The nanobody covered a patch of 7,8-dihydroneopterin aldolase from Nocardioides zeae made up of helical surface, adjoining loops and a strand leading into the C-terminal tail. All structures and outcomes here were computed, so statements about binding describe the predicted quality of an interface and rest on no experiment.

Target sequence: MTDELAVRGIECWAHHGVFPDERREGQRFVVDLVLGLDTAPAAASDDLHDTVDYGSLTMAVKAAVESDPVDLVETVVQRIADVVLLERRVEWVRVTLHKPDAPIPTTFTDVALTIERKRGPR

Starting nanobody: QVQLVETGGGLVQPGGSLKLSCAASGSGSSIRAMGWYRQAPGKQRELVATMYGNIPFFSEDSVKGRFTISRDNAKNTVYLQMNSLKPEDTAVYYCNARSSGPEIEEYWGQGTQVTVSS

Computed backbone of the complex, before any changes:
């Protein structure tokens, strides 16, 4: 059983998409994260080095989303998971990437893709 | 199976420079990130810098200002240029490579010693 840390509503402006206007102008993307970790060591030591620095993690995710445009949301969301898992204390991550302003010619609220990723067995 | 070989460690005076190199070989065709961790005696292994594709990540701003990470994708090789070295940079530096996918596969080199001492 792992504890969960959530970081929600990470706002990014990025140029992902297949359409020229998406690449030229960009659009808003929003990221929600749920991290699986063990909080017991940090709770015992009260030492920042024993936990996940979610401030730095948030900024790393924002930088990853705002860099290197790609065509598919599937590629972006996998990149986010890969970046989060660079933090060794994170055992697994659930990532939701929102693309609320996707250029779809109809009224809608959101396009969102959720994945879960974890470290392989040791 | 991916194998990582580090080179470039050694003994250097404070203020000096070293360039670490790590080459990946084997059947790890899905390697997405390559980078460097370090471990000083009695300390936990910590991230120094890594390249995810062409995007660099550093552990903290002071490392970013002194160290540069680069990657030659054709050679499956990552480099760490370390400038303005300080005694607190003394550690074993480990190359790390990671796959992408539902379960992340992680590979480690055997490490190269960097010692900063007058």
């Amino acid at each position: 059983m792992t504890d969960e840390l959530a970081v929600r509503g990470i706002e990014c402006w990025a140029h992902h998409g297949v359409f020229p206007d998406e690449r030229r102008e960009g659009q808003r993307f929003v990221v929600d994260l749920v991290l699986g970790l063990d909080t017991a060591p940090a709770a015992a030591s009260d030492d920042l080095h024993d936990t996940v620095d979610y401030g730095s993690l948030t900024m790393a995710v924002k930088a990853a989303v705002e860099s290197d445009p790609v065509d598919l949301v599937e590629t972006v969301v996998q990149r986010i998971a890969d970046v989060v898992l660079l933090e060794r204390r994170v055992e697994w991550v659930r990532v939701t990437l929102h693309k609320p302003d996707a250029p779809i010619p109809t009224t809608f609220t959101d396009v969102a893709l959720t994945i879960e990723r974890k470290r392989g067995p040791r | 199976q991916v194998q990582l070989v580090e080179t470039g460690g050694g003994l250097v005076q404070p203020g000096g420079s070293l360039k670490l190199s790590c080459a990946a070989s084997g059947s790890g065709s899905s390697i997405r990130a390559m980078g460097w961790y370090r471990q000083a005696p009695g300390k936990q292994r910590e991230l120094v810098a890594t390249m995810y594709g062409n995007i660099p990540f550093f552990s903290e701003d002071s490392v970013k200002g002194r160290f540069t990470i680069s990657r030659d994708n054709a050679k499956n090789t990552v480099y760490l240029q370390m400038n303005s070295l300080k005694p607190e940079d003394t550690a074993v530096y480990y190359c790390n490579a990671r796959s992408s996918g539902p379960e992340i596969e992680e590979y480690w080199g055997q490490g190269t010693q960097v010692t900063v001492s007058s």

Numbering runs sequentially along each chain, not by an antibody scheme. In the starting model, CDR2 lay across the target's helices, CDR3 reached toward the tail, and framework residues met the loop around target Arg88. Each mutant was made from the baseline, the best nanobody up to that point, and compared with it.

Changing glycine 101 to leucine and glutamate 106 to aspartate was expected to reduce affinity. In CDR3, the Gly101 backbone had hydrogen-bonded to target Arg117, and Glu106 had formed a salt bridge with target Arg88. The mutant could not be placed reliably, so the cause remained open.

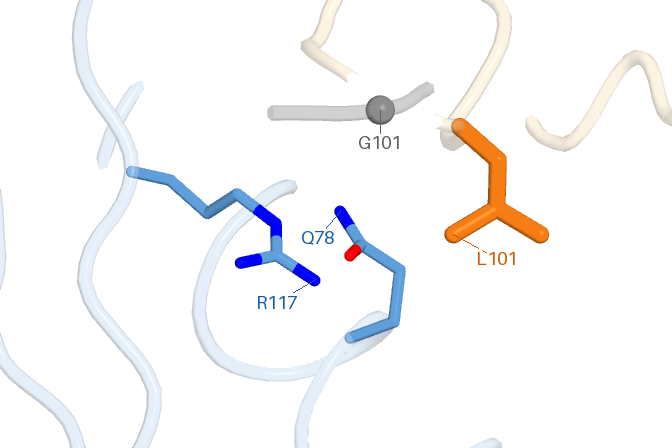
Glycine 101 to leucine is shown near target Gln78 and Arg117, with the old residue gray, the new one orange and the target blue. These views use one predicted model apiece and draw its polar contacts as dashes; only those that persist from model to model count as bonds in the text.

The mutant with proline 102 to tryptophan and glutamate 105 to tyrosine was predicted to bind more tightly and became the baseline. Position 102 only grazed the target before and after. Glu105 had made no lasting contact, whereas Tyr105 rested against target Gly120 and Pro121, a surface that plausibly suited a flat ring.

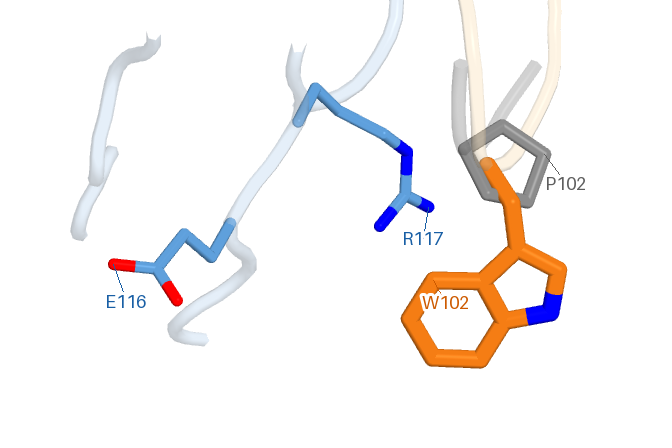
Proline 102 to tryptophan is shown beside target Glu116 and Arg117.

Mutating arginine 98 to tyrosine and isoleucine 104 to aspartate was expected to reduce affinity sharply. Binder Arg98 had bonded to the backbone of target Leu85, while Ile104 had packed against target Asp82 and Leu85. No dependable pose emerged, though a carboxylate at 104 would probably sit poorly between an acid and a leucine.

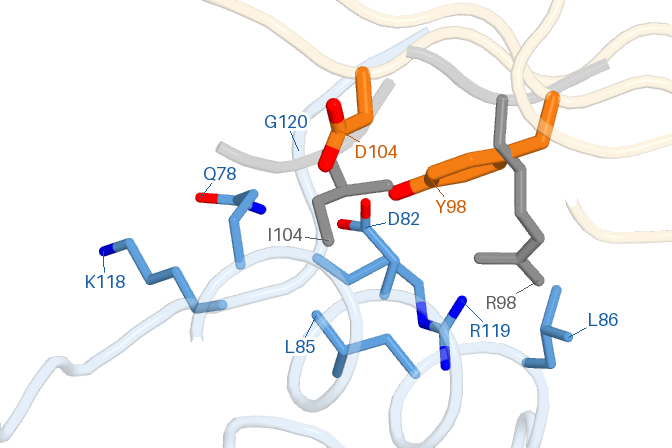
Arginine 98 to tyrosine and isoleucine 104 to aspartate appear with target Asp82, Leu85 and Leu86.

A mutant combining tyrosine 52 to phenylalanine, isoleucine 55 to leucine, tryptophan 102 to tyrosine and glutamate 103 to glycine was predicted to bind much more weakly. It removed the Tyr52 hydroxyl that had bonded to target Asp82 and the Glu103 charge that had paired with target Lys118. Its placement was uncertain, and no single mutation could be blamed.

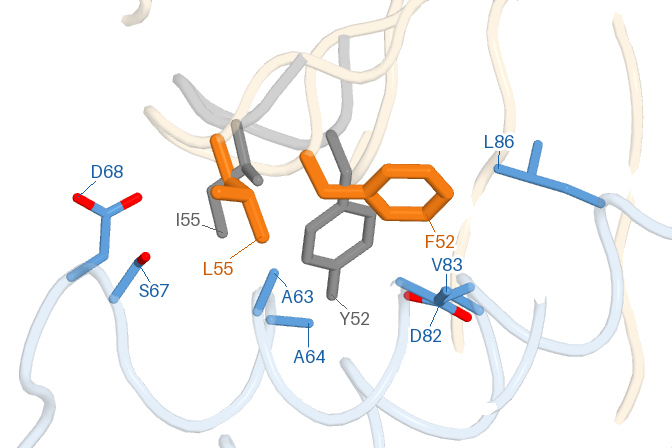
Tyrosine 52 to phenylalanine and isoleucine 55 to leucine appear with target Ser67, Asp68 and Asp82.

With glycine 101 to threonine and glutamate 106 to aspartate, the nanobody was expected to be a far weaker binder. The baseline's Gly101 backbone had bonded to target Gln78 and Arg117, and its Glu106 had paired with target Arg88 and Arg119. Crowding at 101 or shorter reach at 106 could explain both mutants at these positions, but neither had a trustworthy pose.

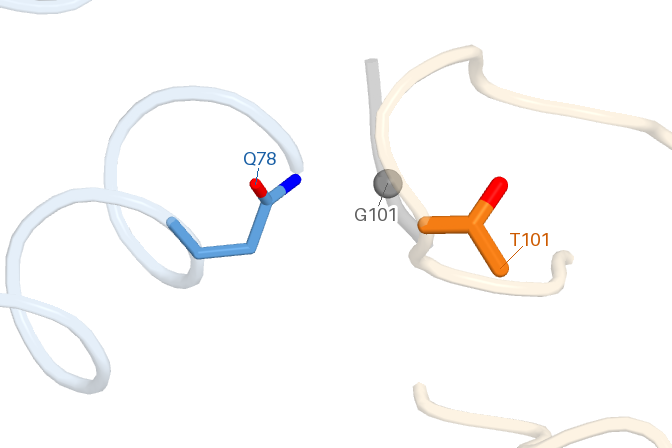
Glycine 101 to threonine is shown next to target Gln78.

Changing threonine 50 to lysine and tyrosine 105 to histidine was expected to reduce affinity greatly. Binder Thr50 had touched target Leu86, and Tyr105 had covered the target's tail. A long, charged chain beside a leucine may have been costly, as may the smaller ring, but the model was too uncertain to tell.

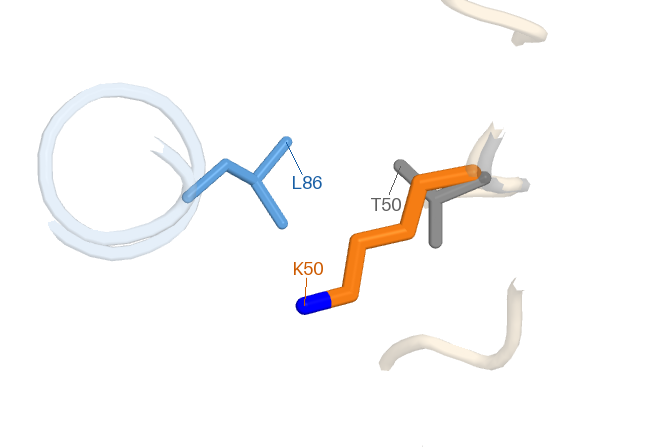
Threonine 50 to lysine is shown near target Leu86, with the mutant laid onto the baseline's pose.

Isoleucine 55 to leucine with glutamate 103 to aspartate gave a mutant predicted to bind more weakly. Leu55 traded contacts with target Asp68 and Arg79 for Ala64, and the shorter Asp103 lost the salt bridge to target Lys118. Framework hydrogen bonds gained with target Leu86 and Arg89 apparently did not compensate.

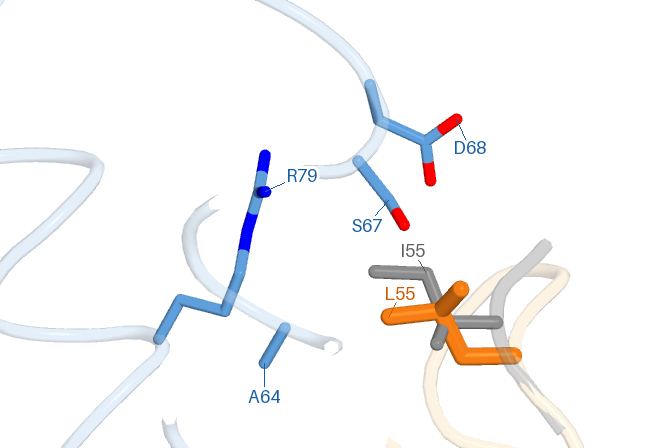
Isoleucine 55 to leucine is shown among target Ala64, Ser67, Asp68 and Arg79.

The combination of tyrosine 52 to phenylalanine, arginine 98 to valine, glycine 101 to aspartate and isoleucine 104 to leucine was expected to make a much weaker binder. All four original residues had made hydrogen bonds to the target through side chain or backbone. Without a credible pose, their contributions could not be separated.

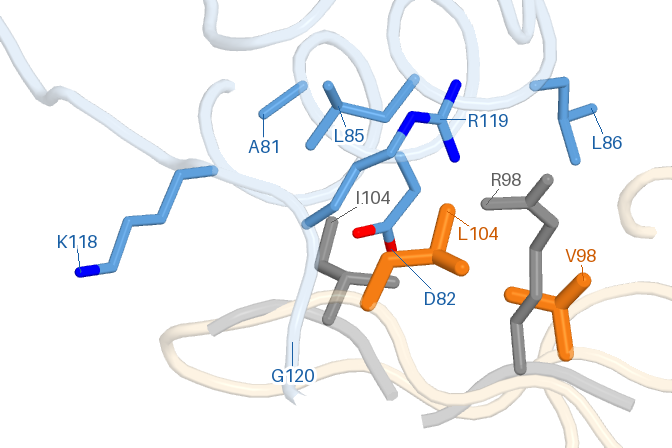
Isoleucine 104 to leucine and arginine 98 to valine appear with target Asp82, Leu85 and Leu86.

Changing arginine 98 to glutamine and serine 100 to threonine was expected to enhance affinity greatly, and both mutations were carried forward. Arg98 had held a positive charge close to target Arg88 and Arg119. Neutral Gln98 still packed against target Leu86 and hydrogen-bonded to the target backbone at Asp82 instead of Leu85, while binder Glu106 gained packing against target Arg88. Thr100 kept serine's bonds to target Gln78 and Asp82, so relief of charge repulsion was a plausible, though not isolated, explanation.

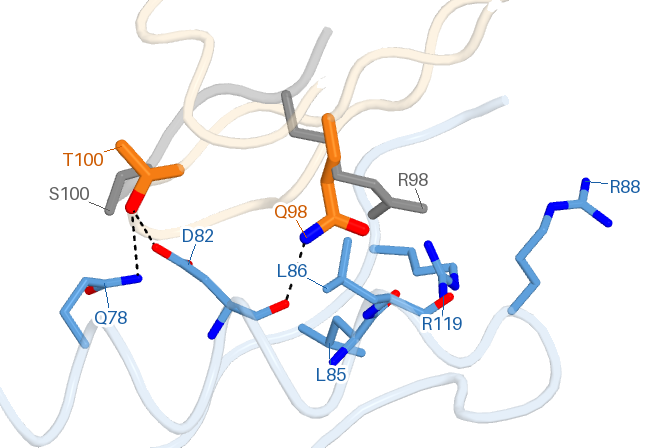
Arginine 98 to glutamine and serine 100 to threonine appear with target Gln78, Asp82, Leu86, Arg88 and Arg119.

Reverting threonine 100 to serine and tryptophan 102 to proline left predicted affinity about the same, and the baseline stood. Ser100 bonded to target Asp82 but not Gln78, and binder Gly101 lost its bond to target Arg117. The tolerance of both reversions suggested that Gln98 and Tyr105 had mattered more to the earlier gains.

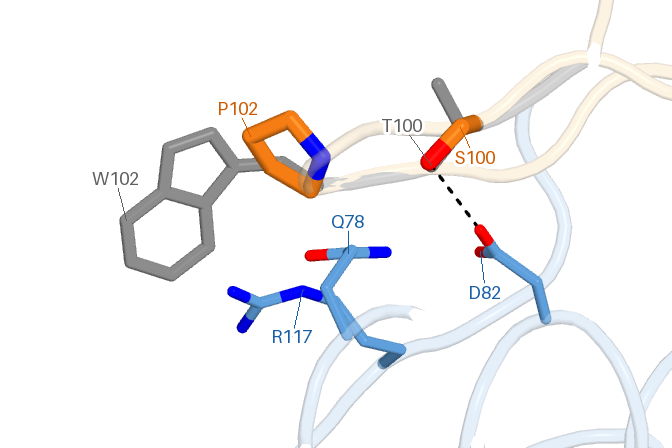
Threonine 100 to serine and tryptophan 102 to proline appear with target Gln78, Asp82 and Arg117.

The mutant with asparagine 54 to serine and glutamate 103 to valine was predicted to bind about as tightly as the baseline and was not kept. Ser54 gained a hydrogen bond to target Asp68, while Val103 touched target Lys118 without the former salt bridge. Gain and loss may have cancelled.

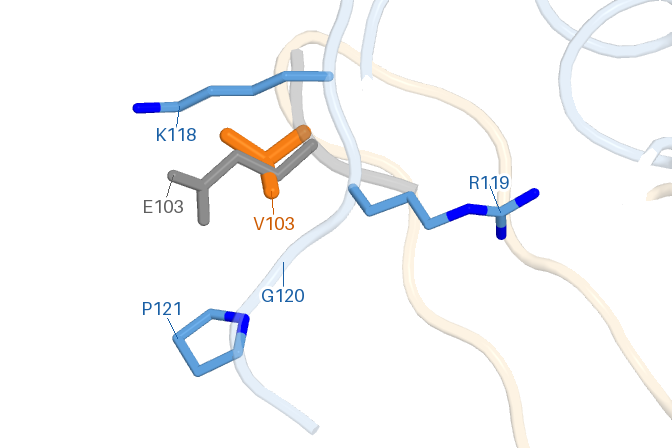
Glutamate 103 to valine is shown along target Lys118 to Pro121.

Tyrosine 52 to isoleucine with tryptophan 102 to glutamine was expected to leave affinity essentially unchanged, so it too was set aside. Ile52 packed against target Asp82, Val83 and Leu86 but lacked tyrosine's hydrogen bond. Perhaps in compensation, binder Arg32 formed a salt bridge with target Asp82, and the Gln102 backbone paired with that of target Lys118.

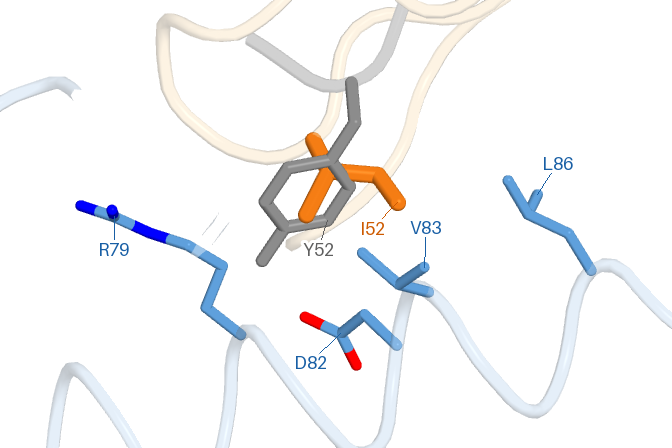
Tyrosine 52 to isoleucine is shown against target Arg79, Asp82, Val83 and Leu86.

After mutation of threonine 50 to valine and phenylalanine 57 to serine, the nanobody was predicted to bind more weakly. Val50 made firmer contact with target Leu86, but Ser57 lost the ring's packing against target Ala60, Val83 and Leu86. Uncovering that hydrophobic patch probably outweighed the gain.

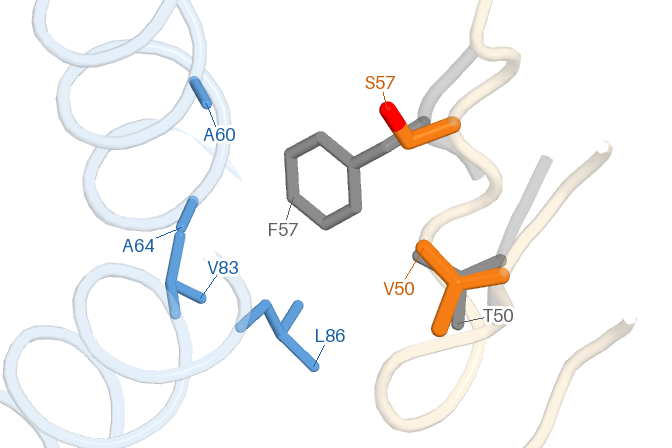
Phenylalanine 57 to serine and threonine 50 to valine appear with target Ala60, Val83 and Leu86.

A mutant carrying asparagine 54 to serine, proline 56 to isoleucine, tryptophan 102 to proline and glutamate 103 to valine was expected to be a stronger binder and became the baseline. Ser54 again bonded to target Asp68, while Pro102 and Val103 only brushed the target. Those three mutations had already appeared in neutral mutants, and position 56 made no persistent contact before or after, so the contacts did not explain the gain.

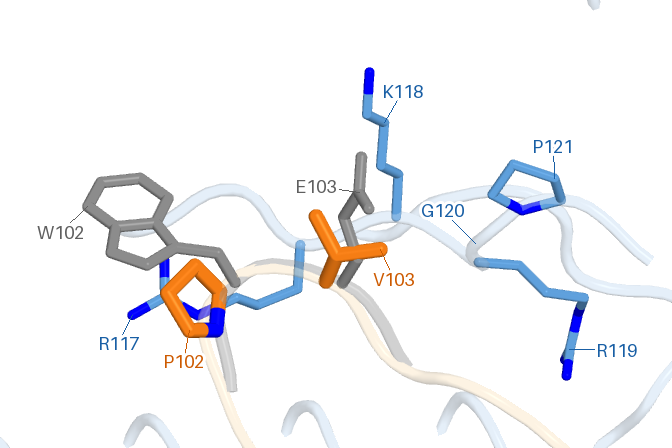
Glutamate 103 to valine and tryptophan 102 to proline appear along target Arg117 to Pro121.

Together, alanine 33 to serine, phenylalanine 57 to tryptophan, threonine 100 to serine and valine 103 to isoleucine were expected to reduce affinity. Ser33 in CDR1 stayed at the fringe of the interface, and Ser100 kept the bond to target Asp82. Trp57 added contact with target Val83, as did Ile103 with target Lys118, leaving no evident reason for the decline.

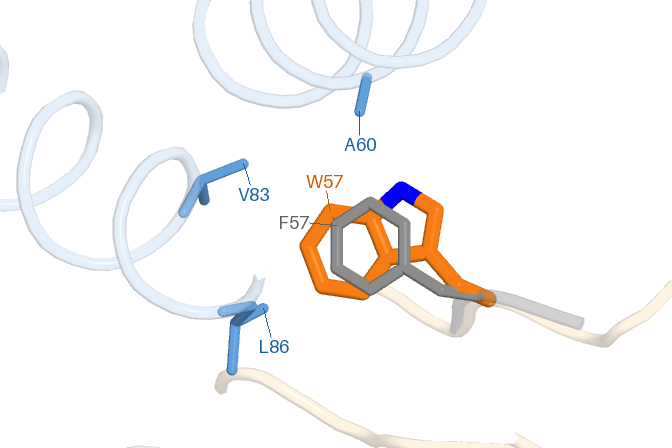
Phenylalanine 57 to tryptophan is shown over target Ala60, Val83 and Leu86.

Changing isoleucine 55 to leucine and threonine 100 to serine made little difference to predicted binding, and the baseline stayed. Leu55 touched target Ala63 as well as Ala64, and Ser100 still bonded to target Asp82. Leucine therefore seemed acceptable at 55, at least in this background.

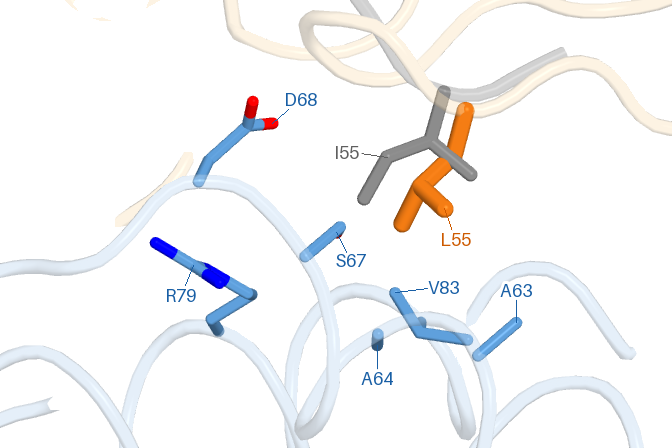
Isoleucine 55 to leucine is shown near target Ala63, Ala64 and Ser67.

The mutant with isoleucine 55 to valine and proline 102 to tyrosine was expected to be a comparable binder and was not adopted. Position 55 shifted its contact from target Ala64 to Ala63, and Tyr102 leaned on target Arg117. Added hydrogen bonds to target Asp68 and Gln78 brought no predicted advantage.

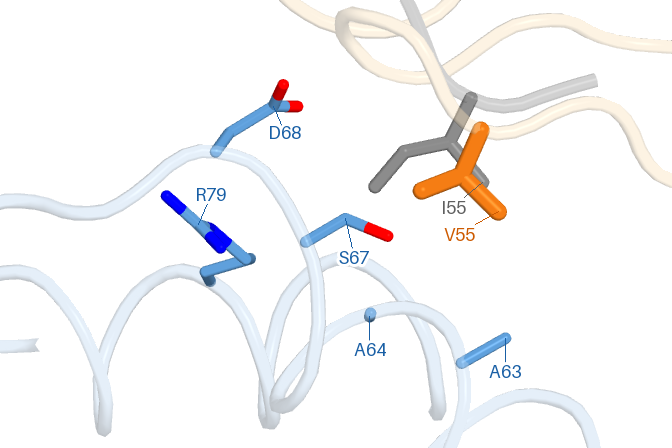
Isoleucine 55 to valine is shown near target Ala63, Ala64 and Asp68.

Phenylalanine 57 to aspartate with tyrosine 105 to serine produced a mutant predicted to bind far more weakly. Phe57 had covered target Ala60 and Leu86, and Tyr105 target Gly120 and Pro121, but neither replacement held a contact. Binder Phe58 picked up target Ala60, apparently too little to offset the loss of both rings.

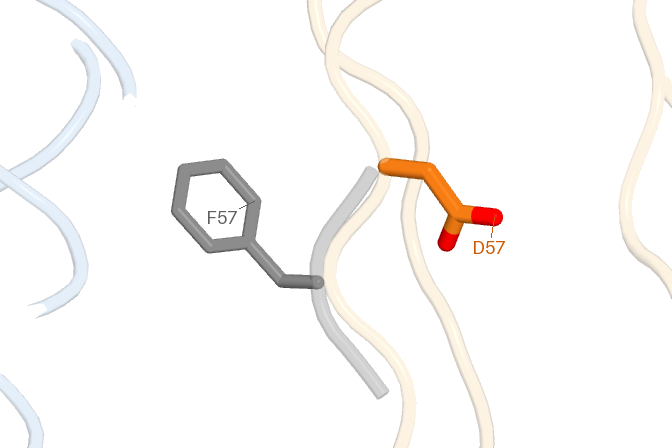
Phenylalanine 57 to aspartate is shown with the baseline laid onto the mutant's pose.

Mutating glutamine 98 to phenylalanine and isoleucine 104 to tryptophan was expected to reduce affinity severely. Phe98 still touched target Leu86 but could not make glutamine's hydrogen bonds to the target backbone. Trp104 kept isoleucine's contacts and added others, yet binder Thr100 and Gly101 lost their bonds to target Asp82 and Gln78. The added bulk may have displaced this part of CDR3.

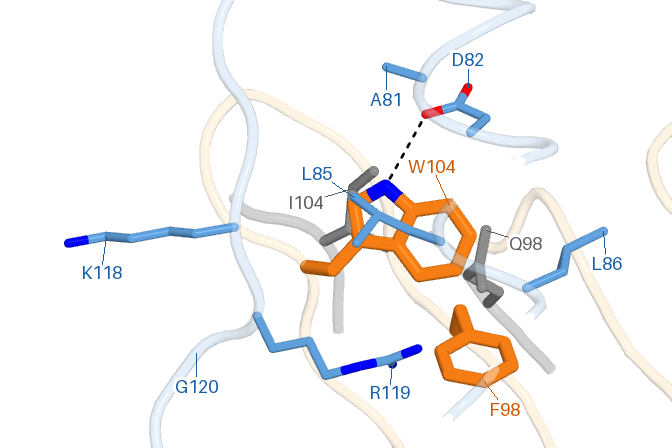
Isoleucine 104 to tryptophan and glutamine 98 to phenylalanine appear with target Asp82, Leu85, Leu86 and Lys118.

The best design overall carried Ser54, Ile56, Gln98, Thr100, Val103 and Tyr105, with position 102 back at proline. It was predicted to bind much more tightly than the starting nanobody, and its interface was modelled with confidence.

Final nanobody: QVQLVETGGGLVQPGGSLKLSCAASGSGSSIRAMGWYRQAPGKQRELVATMYGSIIFFSEDSVKGRFTISRDNAKNTVYLQMNSLKPEDTAVYYCNAQSTGPVIYEYWGQGTQVTVSS

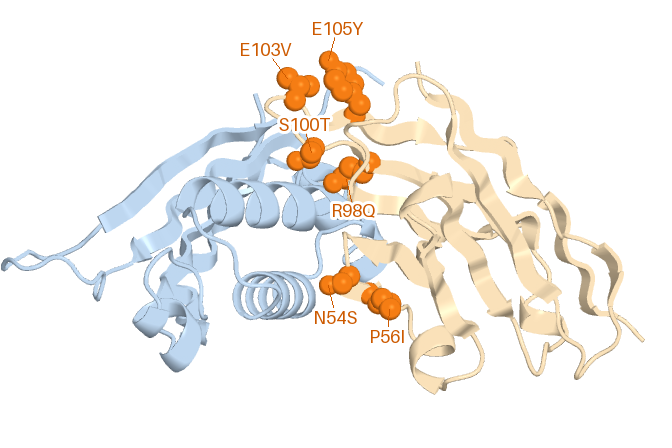
The whole final complex is shown with the target pale blue, the binder pale orange and the side chains that differ from the start as orange spheres.

The predictions favored a binder that covered the target's hydrophobic patch around Leu85 and Leu86 while hydrogen-bonding to its Asp82. In CDR3, that meant neutral, polar glutamine at 98, a small hydroxyl side chain at 100, glycine at 101, and isoleucine at 104, whose backbone paired with target Lys118 and Gly120. Tyrosine at 105 covered the tail, and binder Glu106, Tyr37 and Trp108 surrounded target Arg88. In CDR2, the favored residues were phenylalanine at 57 and a side chain able to pack on the helix at 52, with serine at 54 offering a bond to target Asp68. Position 55 accepted several aliphatic residues, and 102 and 103 also allowed variation.

The predictions disfavored positive charge or an aromatic ring at 98, small polar residues at 57, lysine at 50, and the replacements tried for binder Gly101, Ile104, Tyr105 and Glu106. Because every mutant carried several mutations, each of these cautions is an inference from combinations.